The starting design is a 70-residue minibinder against odorant-binding protein 33 from Bradysia.

Target: MIFVFILFGFLTHTISTLKSDTFPPMNKVRKHYDIDRIAKVCYEKSGVDKSELHKFEVTEDLQHIPNSHAIKVYLRCFAELSEAVAPDSNKVLLPKFMKYFDDLTPAEQLIYLNMGKGCLGRVSKITDLLEYSYKIAVCGKRNDNEHFHIFY

Starting design: VAAPFSPKTAKAVLKALKKKAKNTKSKEEIKELLRQAMMVLFMTPPPDDDGGDDDDDDLEFILELFRLAR

A model of the two together, with the target as the first chain:
């Protein structure tokens, strides 16, 4: 029993640097957001390849996070249609997120608060809409890569 | 777009919000305090970890506001 834990401890440490399979709570996400419709609209608008979005979500190489124009168009489109930012502006909107957030457990709430901490301040001087939304996402990914995700 | 908060200014604003929350029972006012506290958290670059306990207190305060707003 004890001898097996050394080998699994090594493997579980490696696995713990991977993406979470329990966050976000997809049943709660789908209750508050029509993510399949938004993703379809934003794919059509951006022309982004799914493999680029997957790489953006899962990469652990934080020095080479994908940054194509298509990714930025997708992320901005999603942010607007999910009502996280106002259309054609960098005005952050909290009402819809707060309704979703209220449906979460305290543990899930802490994950989002820690992931988002400081991110709006880091982008406060950015006026370009694509860069604004993109760098918020990069900030969240840097703060908590394990729990960071995008819907696609 | 609001200017980013310094850690000192953010701490002072959160302290003022904590005072207001102790005297408020209206769910509508609690939701507004919650919105403000979340914006302060998101606008303030991570403080130099000069005491992780302060961050834990601020996160706990936001979670308590969510419980009170329900």
């Amino acid at each position: 029993m004890i001898f097996v834990f050394i080998l699994f401890g090594f493997l579980t440490h490696t696995i713990s640097t991977l993406k979470s399979d329990t966050f976000p709570p997809m049943n709660k996400v789908r209750k508050h957001y029509d993510i399949d419709r938004i993703a379809k609209v934003c794919y059509e608008k951006s022309g982004v390849d799914k493999s680029e979005l997957h790489k953006f979500e899962v990469t652990e190489d934080l020095q080479h996070i994908p940054n194509s124009h298509a990714i930025k168009v997708y992320l901005r489109c999603f942010a607007e249609l999910s009502e996280a930012v106002a259309p054609d502006s960098n005005k952050v909107l909290l009402p819809k997120f707060m309704k979703y957030f209220d449906d979460l457990t305290p543990a899930e709430q802490l994950i989002y608060l820690n992931m988002g901490k400081g991110c709006l301040g880091r982008v406060s001087k950015i006026t370009d809409l694509l860069e604004y939304s993109y760098k918020i996402a990069v900030c969240g990914k840097r703060n908590d890569n394990e729990h960071f995700h995008i819907f696609y | 777009v609001a200017a980013p908060f310094s850690p000192k200014t953010a701490k002072a604003v959160l302290k003022a919000l904590k005072k207001k929350a102790k005297n408020t029972k209206s769910k509508e006012e609690i939701k507004e305090l919650l919105r403000q506290a979340m914006m302060v958290l998101f606008m303030t670059p991570p403080p130099d970890d000069d005491g992780g306990d302060d961050d834990d207190d601020d996160l706990e305060f936001i979670l308590e506001l969510f419980r009170l707003a329900r």

The binder sits on the target mainly through helices 2 and 3. Helix 2 covers a hydrophobic patch that includes target L94, F97, M98, L113 and L120, and its end hydrogen-bonds to the backbone of target G118 through G121. Helix 3 adds more packing, while binder D55 and R70 form salt bridges with target K117 and D102.

All structures and binding effects here are model predictions, not experimental findings. Each trial makes one or more binder swaps in the parent, the best design so far.

## Trial 1: F42S

F42, in helix 2, packs against target L113, G116 and L120 and makes backbone hydrogen bonds to G118 through G121. Serine here is predicted to hurt binding badly. No reliable pose emerges, probably because a small polar side chain leaves this hydrophobic site empty.

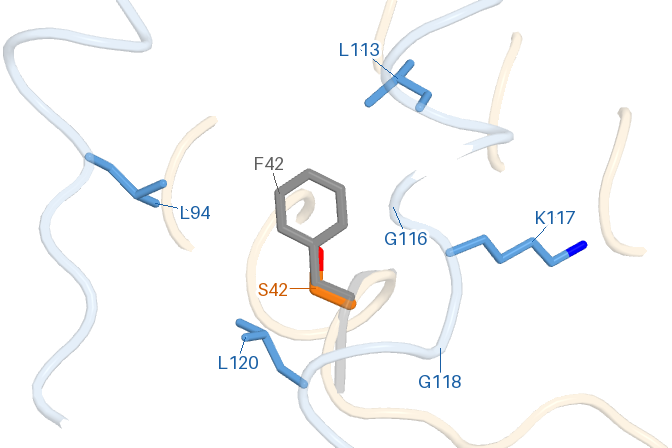
F42S near target L113, G116 and L120, with the old side chain gray, the new one orange and target residues blue. Throughout, dashed lines are the polar contacts of just the one model drawn; only those that persist from model to model count as bonds in the text.

## Trial 2: F42M

Methionine replaces the same ring beside target L113, G116 and L120. According to the model, this decreases binding. M42 keeps the backbone bonds and target L120, but trades L113 and G116 for L94. A flexible chain seems to fill the site less well than a ring.

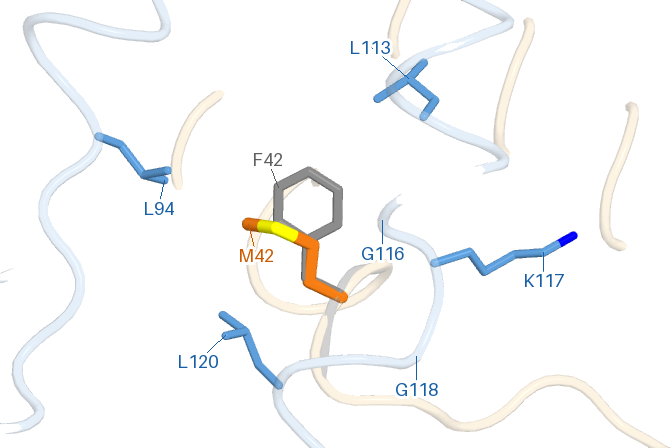
F42M with target L94, L113, G116 and L120.

## Trial 3: L34F, L41W, L63T, F66W

In helix 2, L34 touches target M98, and L41 touches L113 and K117. In helix 3, L63 meets target Q109 and L110, and F66 meets F101 and D102. Carrying these swaps, the modelled complex appears less stable than the parent. F34 adds target F101 and W41 hydrogen-bonds to the L113 backbone, but T63 only grazes the surface and binder R35 and R70 each lose a contact. No single swap can be blamed.

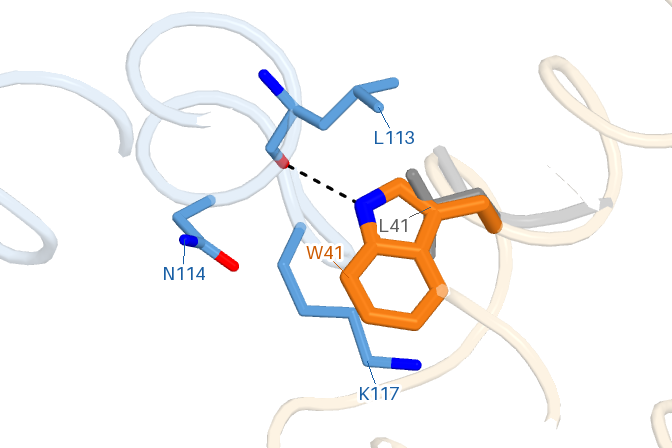
L41W with target L113, N114 and K117.

## Trial 4: P4A, R35E, D55E, I62F

Loop residue P4 rests on target G121 and S124, R35 on M98 and I62 on L113, while D55 pairs with K117. These swaps are predicted to hurt binding severely. E55 and F62 keep their partners, but A4 loses target S124, E35 shifts to L94, and binder F42 loses L113. Disturbed packing around helix 2 may be the cause.

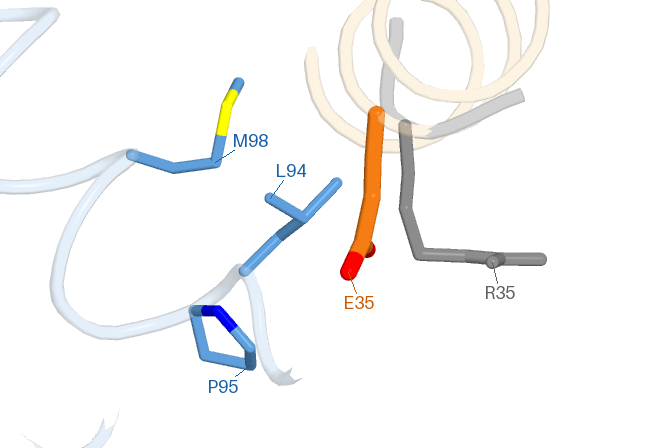
R35E with target L94, P95 and M98.

## Trial 5: L41T, P46D, D55G, L59V

L41, D55 and, faintly, loop residue P46 all meet target K117, while L59 lies on L110 and L113. In the model, the swaps decrease binding. D46 takes over the salt bridge and V59 keeps its partners, but T41 loses target L113 and binder L63 loses L110. Shorter side chains probably leave this surface less well covered.

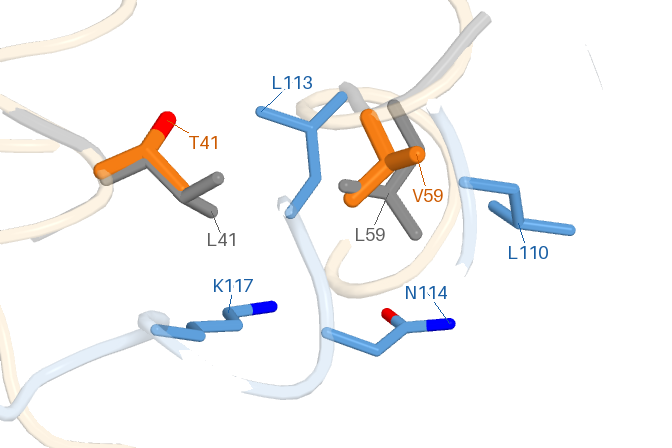
L41T and L59V with target L110, L113 and K117.

## Trial 6: F42N, M43N, P46T, I62L

F42 and M43 cover target L120, P46 brushes K117 and R122, and I62 touches L113. With these swaps, the modelled complex appears far less stable and has no dependable pose. A polar residue at 42 is a likely contributor, given F42S, though it is not isolated here.

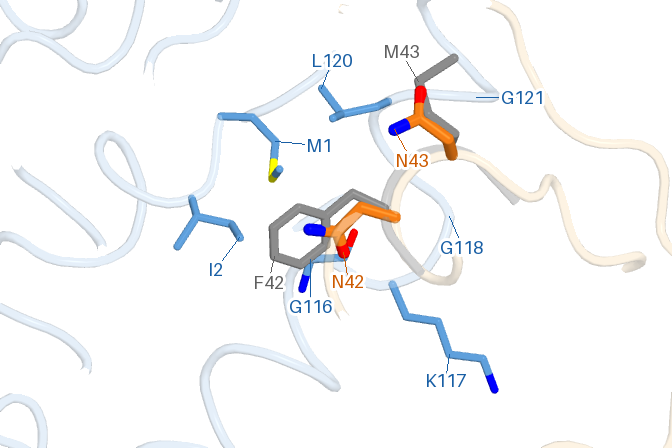
F42N and M43N with target G116, G118, L120 and G121.

## Trial 7: F42Y

Tyrosine adds a hydroxyl to the ring that contacts target L113, G116 and L120. The swap is predicted to hurt binding. Y42 keeps all the same contacts, so they do not explain the loss. The hydroxyl may be costly to bury.

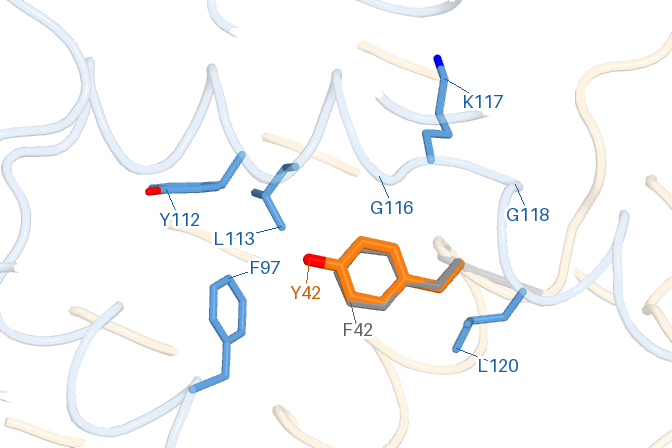
F42Y with target F97, L113, G116 and L120.

## Trial 8: L34I, M38W, M39F, M43T

Along helix 2, L34 touches target M98, M38 touches F97 and M98, M39 touches L94 and L120, and M43 touches L120 and G121. According to the model, the swaps sharply decrease binding. The binder finds no convincing placement, perhaps because two new rings crowd its hydrophobic face.

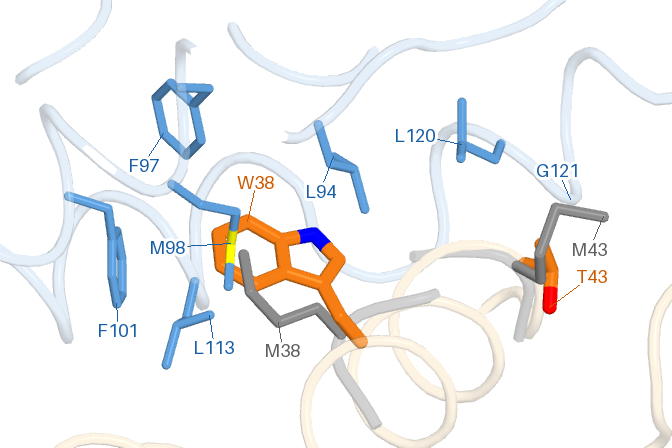
M38W and M43T with target F97, M98, L120 and G121.

## Trial 9: V1S, L41Y, M43Q, R70H

V1 has no steady contact. L41 meets target L113 and K117, M43 meets L120 and G121, and R70 bonds to D102 and L104. Carrying these swaps, the predicted complex appears much less stable than the parent. S1 stays free and Y41 keeps its partners, but Q43 hardly makes contact. H70 still hydrogen-bonds to target D102, without the salt bridge. The losses may add up.

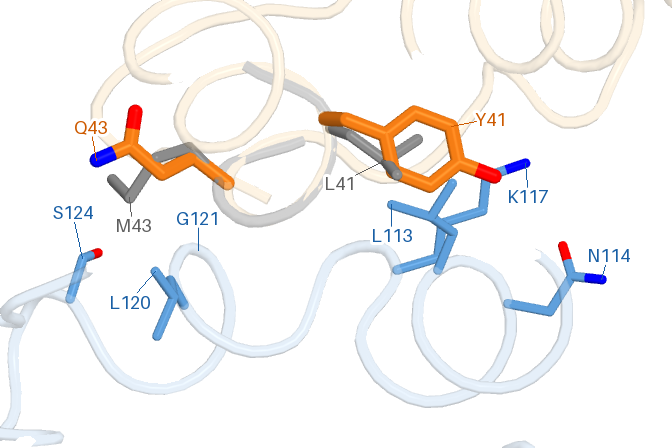
L41Y and M43Q with target L113, K117, L120 and G121.

## Trial 10: M43I, P45L, P46Q, L63F

M43 lies on target L120 and G121, loop prolines P45 and P46 skim K117, G118 and R122, and L63 meets Q109 and L110. The swaps are expected to hurt binding badly. With no trustworthy pose, the contacts offer no explanation.

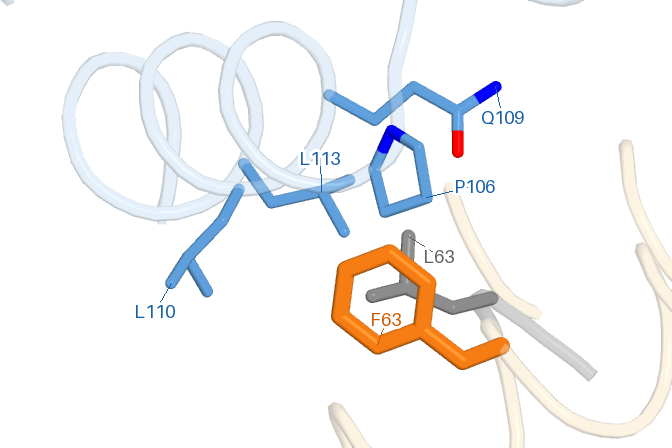
L63F with target P106, Q109, L110 and L113.

## Trial 11: L41K

L41 spans target L113 and K117 and makes a backbone bond to G118. In the model, lysine greatly decreases binding. K41 keeps that bond and target K117 but loses L113. It probably gives up hydrophobic packing while placing one positive charge beside another.

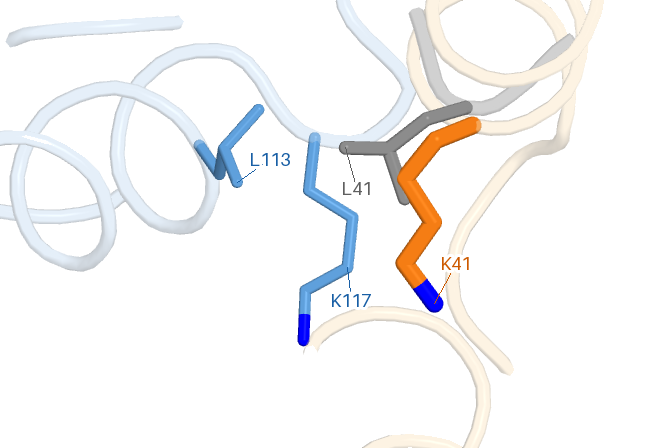
L41K with target L113 and K117.

## Trial 12: R70Q

Terminal R70 forms a salt bridge with target D102 and hydrogen-bonds to the backbone of D102 and L104. With glutamine, the modelled complex appears less stable. Q70 only brushes target D102, likely lacking the reach and charge for those bonds.

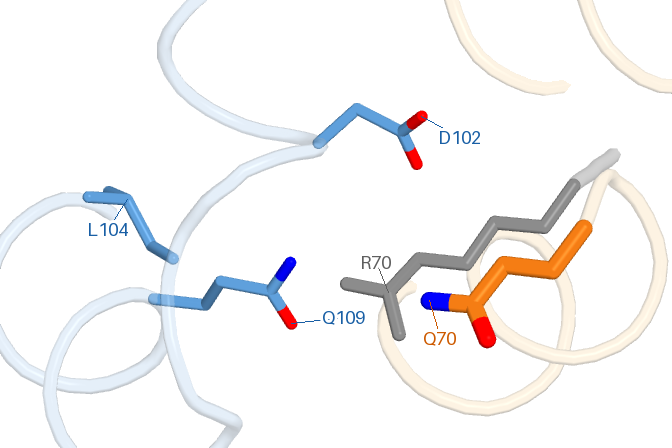
R70Q with target D102, L104 and Q109.

## Trial 13: P46Y

P46 makes only slight contact with target K117 and R122. Tyrosine is predicted to leave binding about the same, and it is not kept. The Y46 backbone and binder D48 both engage target R122, while binder L63 loses L110, so gains and losses may cancel.

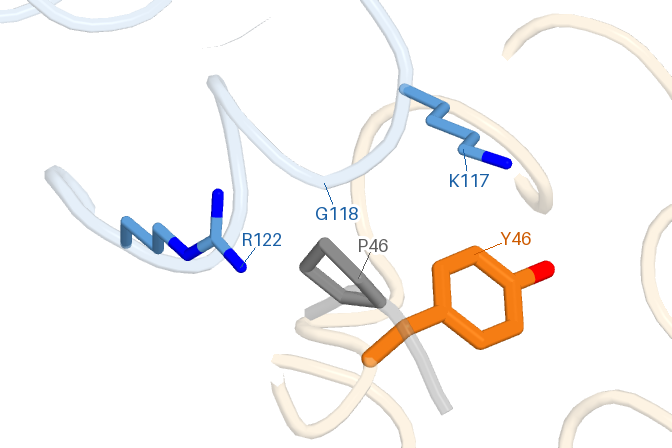
P46Y with target K117, G118 and R122.

## Trial 14: M38W

M38 nestles against target F97 and M98. According to the model, tryptophan alone strongly decreases binding. W38 also reaches target L94, F101 and L113, but binder R35 loses M98 and M39 loses L94. The bulky ring seems to gain contacts by displacing its neighbours.

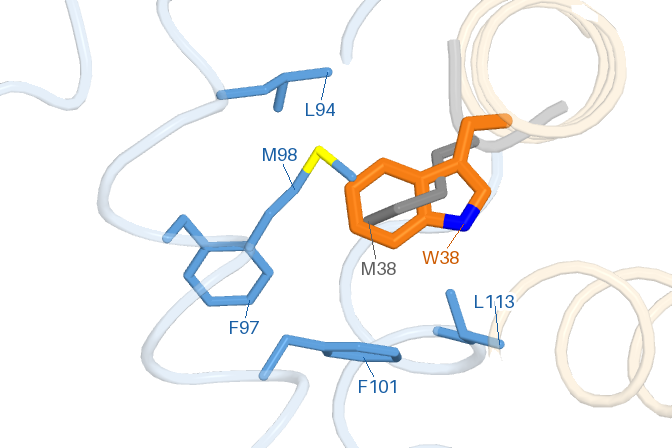
M38W with target L94, F97, M98, F101 and L113.

## Trial 15: L63V

L63 sits against target Q109 and L110. Carrying valine, the modelled complex appears more stable, and this design becomes the parent. V63 packs against target P106 and L110, and binder F66 gains Q109. A compact hydrophobic residue may let helix 3 settle better. Similarly sized but polar T63 made little contact in trial 3, albeit among other swaps.

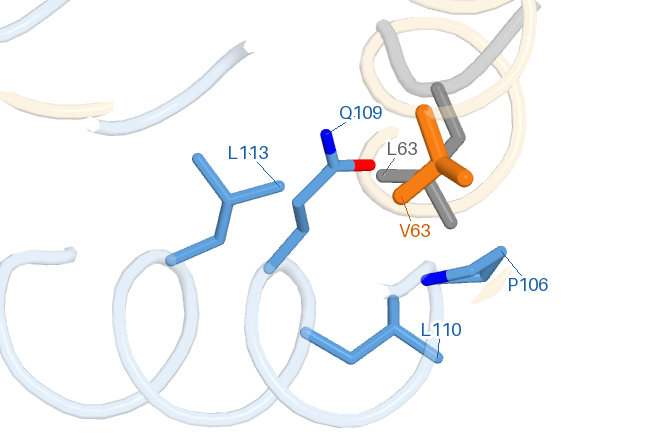
L63V with target P106, Q109 and L110.

## Trial 16: P4Y, M39L, F42L, M43G

In this parent, P4 touches target S124, while M39, F42 and M43 share L120. These swaps are predicted to hurt binding severely. Y4 moves to target G121, L39 loses L120, L42 loses L113, and G43 scarcely touches. Losing the F42 ring is a plausible contributor, as in earlier trials.

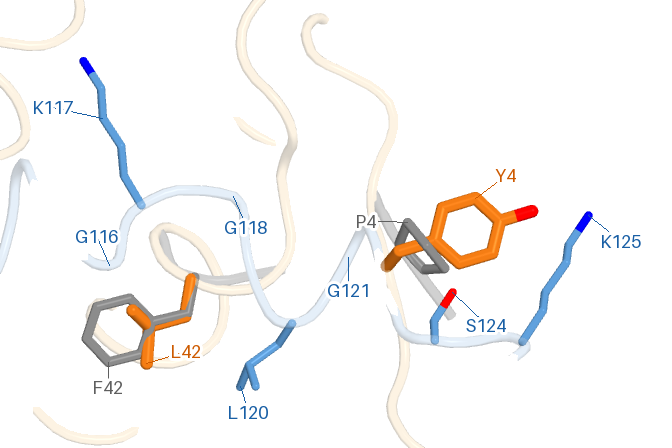
F42L and P4Y with target G116, L120, G121 and S124.

## Trial 17: V1Q, P4N, K18R, M43G

V1 and helix 1 residue K18 have no steady contacts, P4 touches target S124, and M43 covers L120 and G121. According to the model, the swaps increase binding, and all four are kept. N4 packs against target G121 and S124 and hydrogen-bonds to S124. Q1 grazes target N90, R18 stays free, and G43 gives up most of its packing. The new hydrogen bond may help, but no swap is isolated.

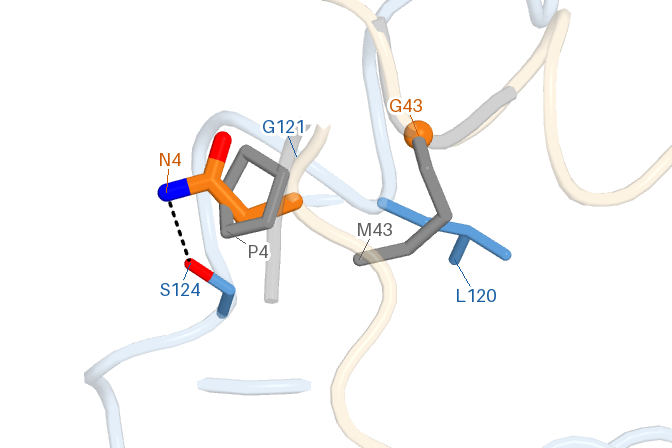
P4N and M43G with target L120, G121 and S124.

## The best design

The best design carries V1Q, P4N, K18R, M43G and L63V. It is predicted to bind far better than the start, with a confidently modelled interface.

Final design: QAANFSPKTAKAVLKALRKKAKNTKSKEEIKELLRQAMMVLFGTPPPDDDGGDDDDDDLEFIVELFRLAR

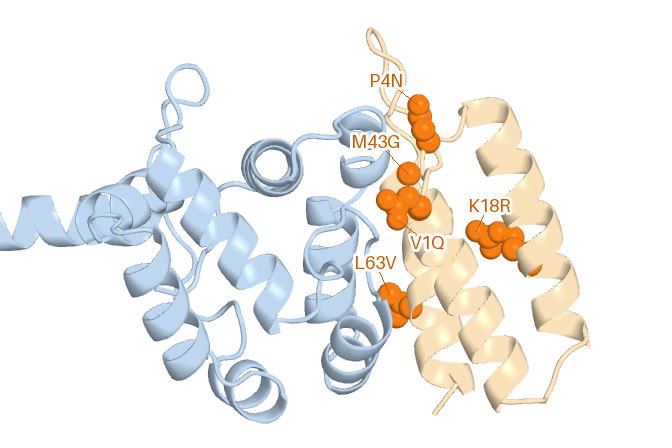
The final complex, with the target pale blue, the binder pale orange and side chains that differ from the start as orange spheres.

## What the target wants

The predictions favor a closely fitted hydrophobic face, with binder L41 and F42 making backbone bonds to target G118 through G121. Position 42 does best with phenylalanine, 41 with leucine against target L113 and K117, and 38 with methionine against F97 and M98. Compact valine suits position 63, beside target P106 and L110. Binder L34, M39, L59, I62 and F66 complete the face, though none is tested alone.

At the rim, the best design has D55 paired with target K117 and N4 bonded to S124. Arginine at 70 is favored over glutamine, although its bonds are not seen in the final interface. Position 46 tolerates tyrosine, and 43 can be glycine, at least alongside the swaps of trial 17.

The predictions argue against polar groups at 42, a positive charge at 41 and tryptophan at 38. Extra contacts alone do not make a better design.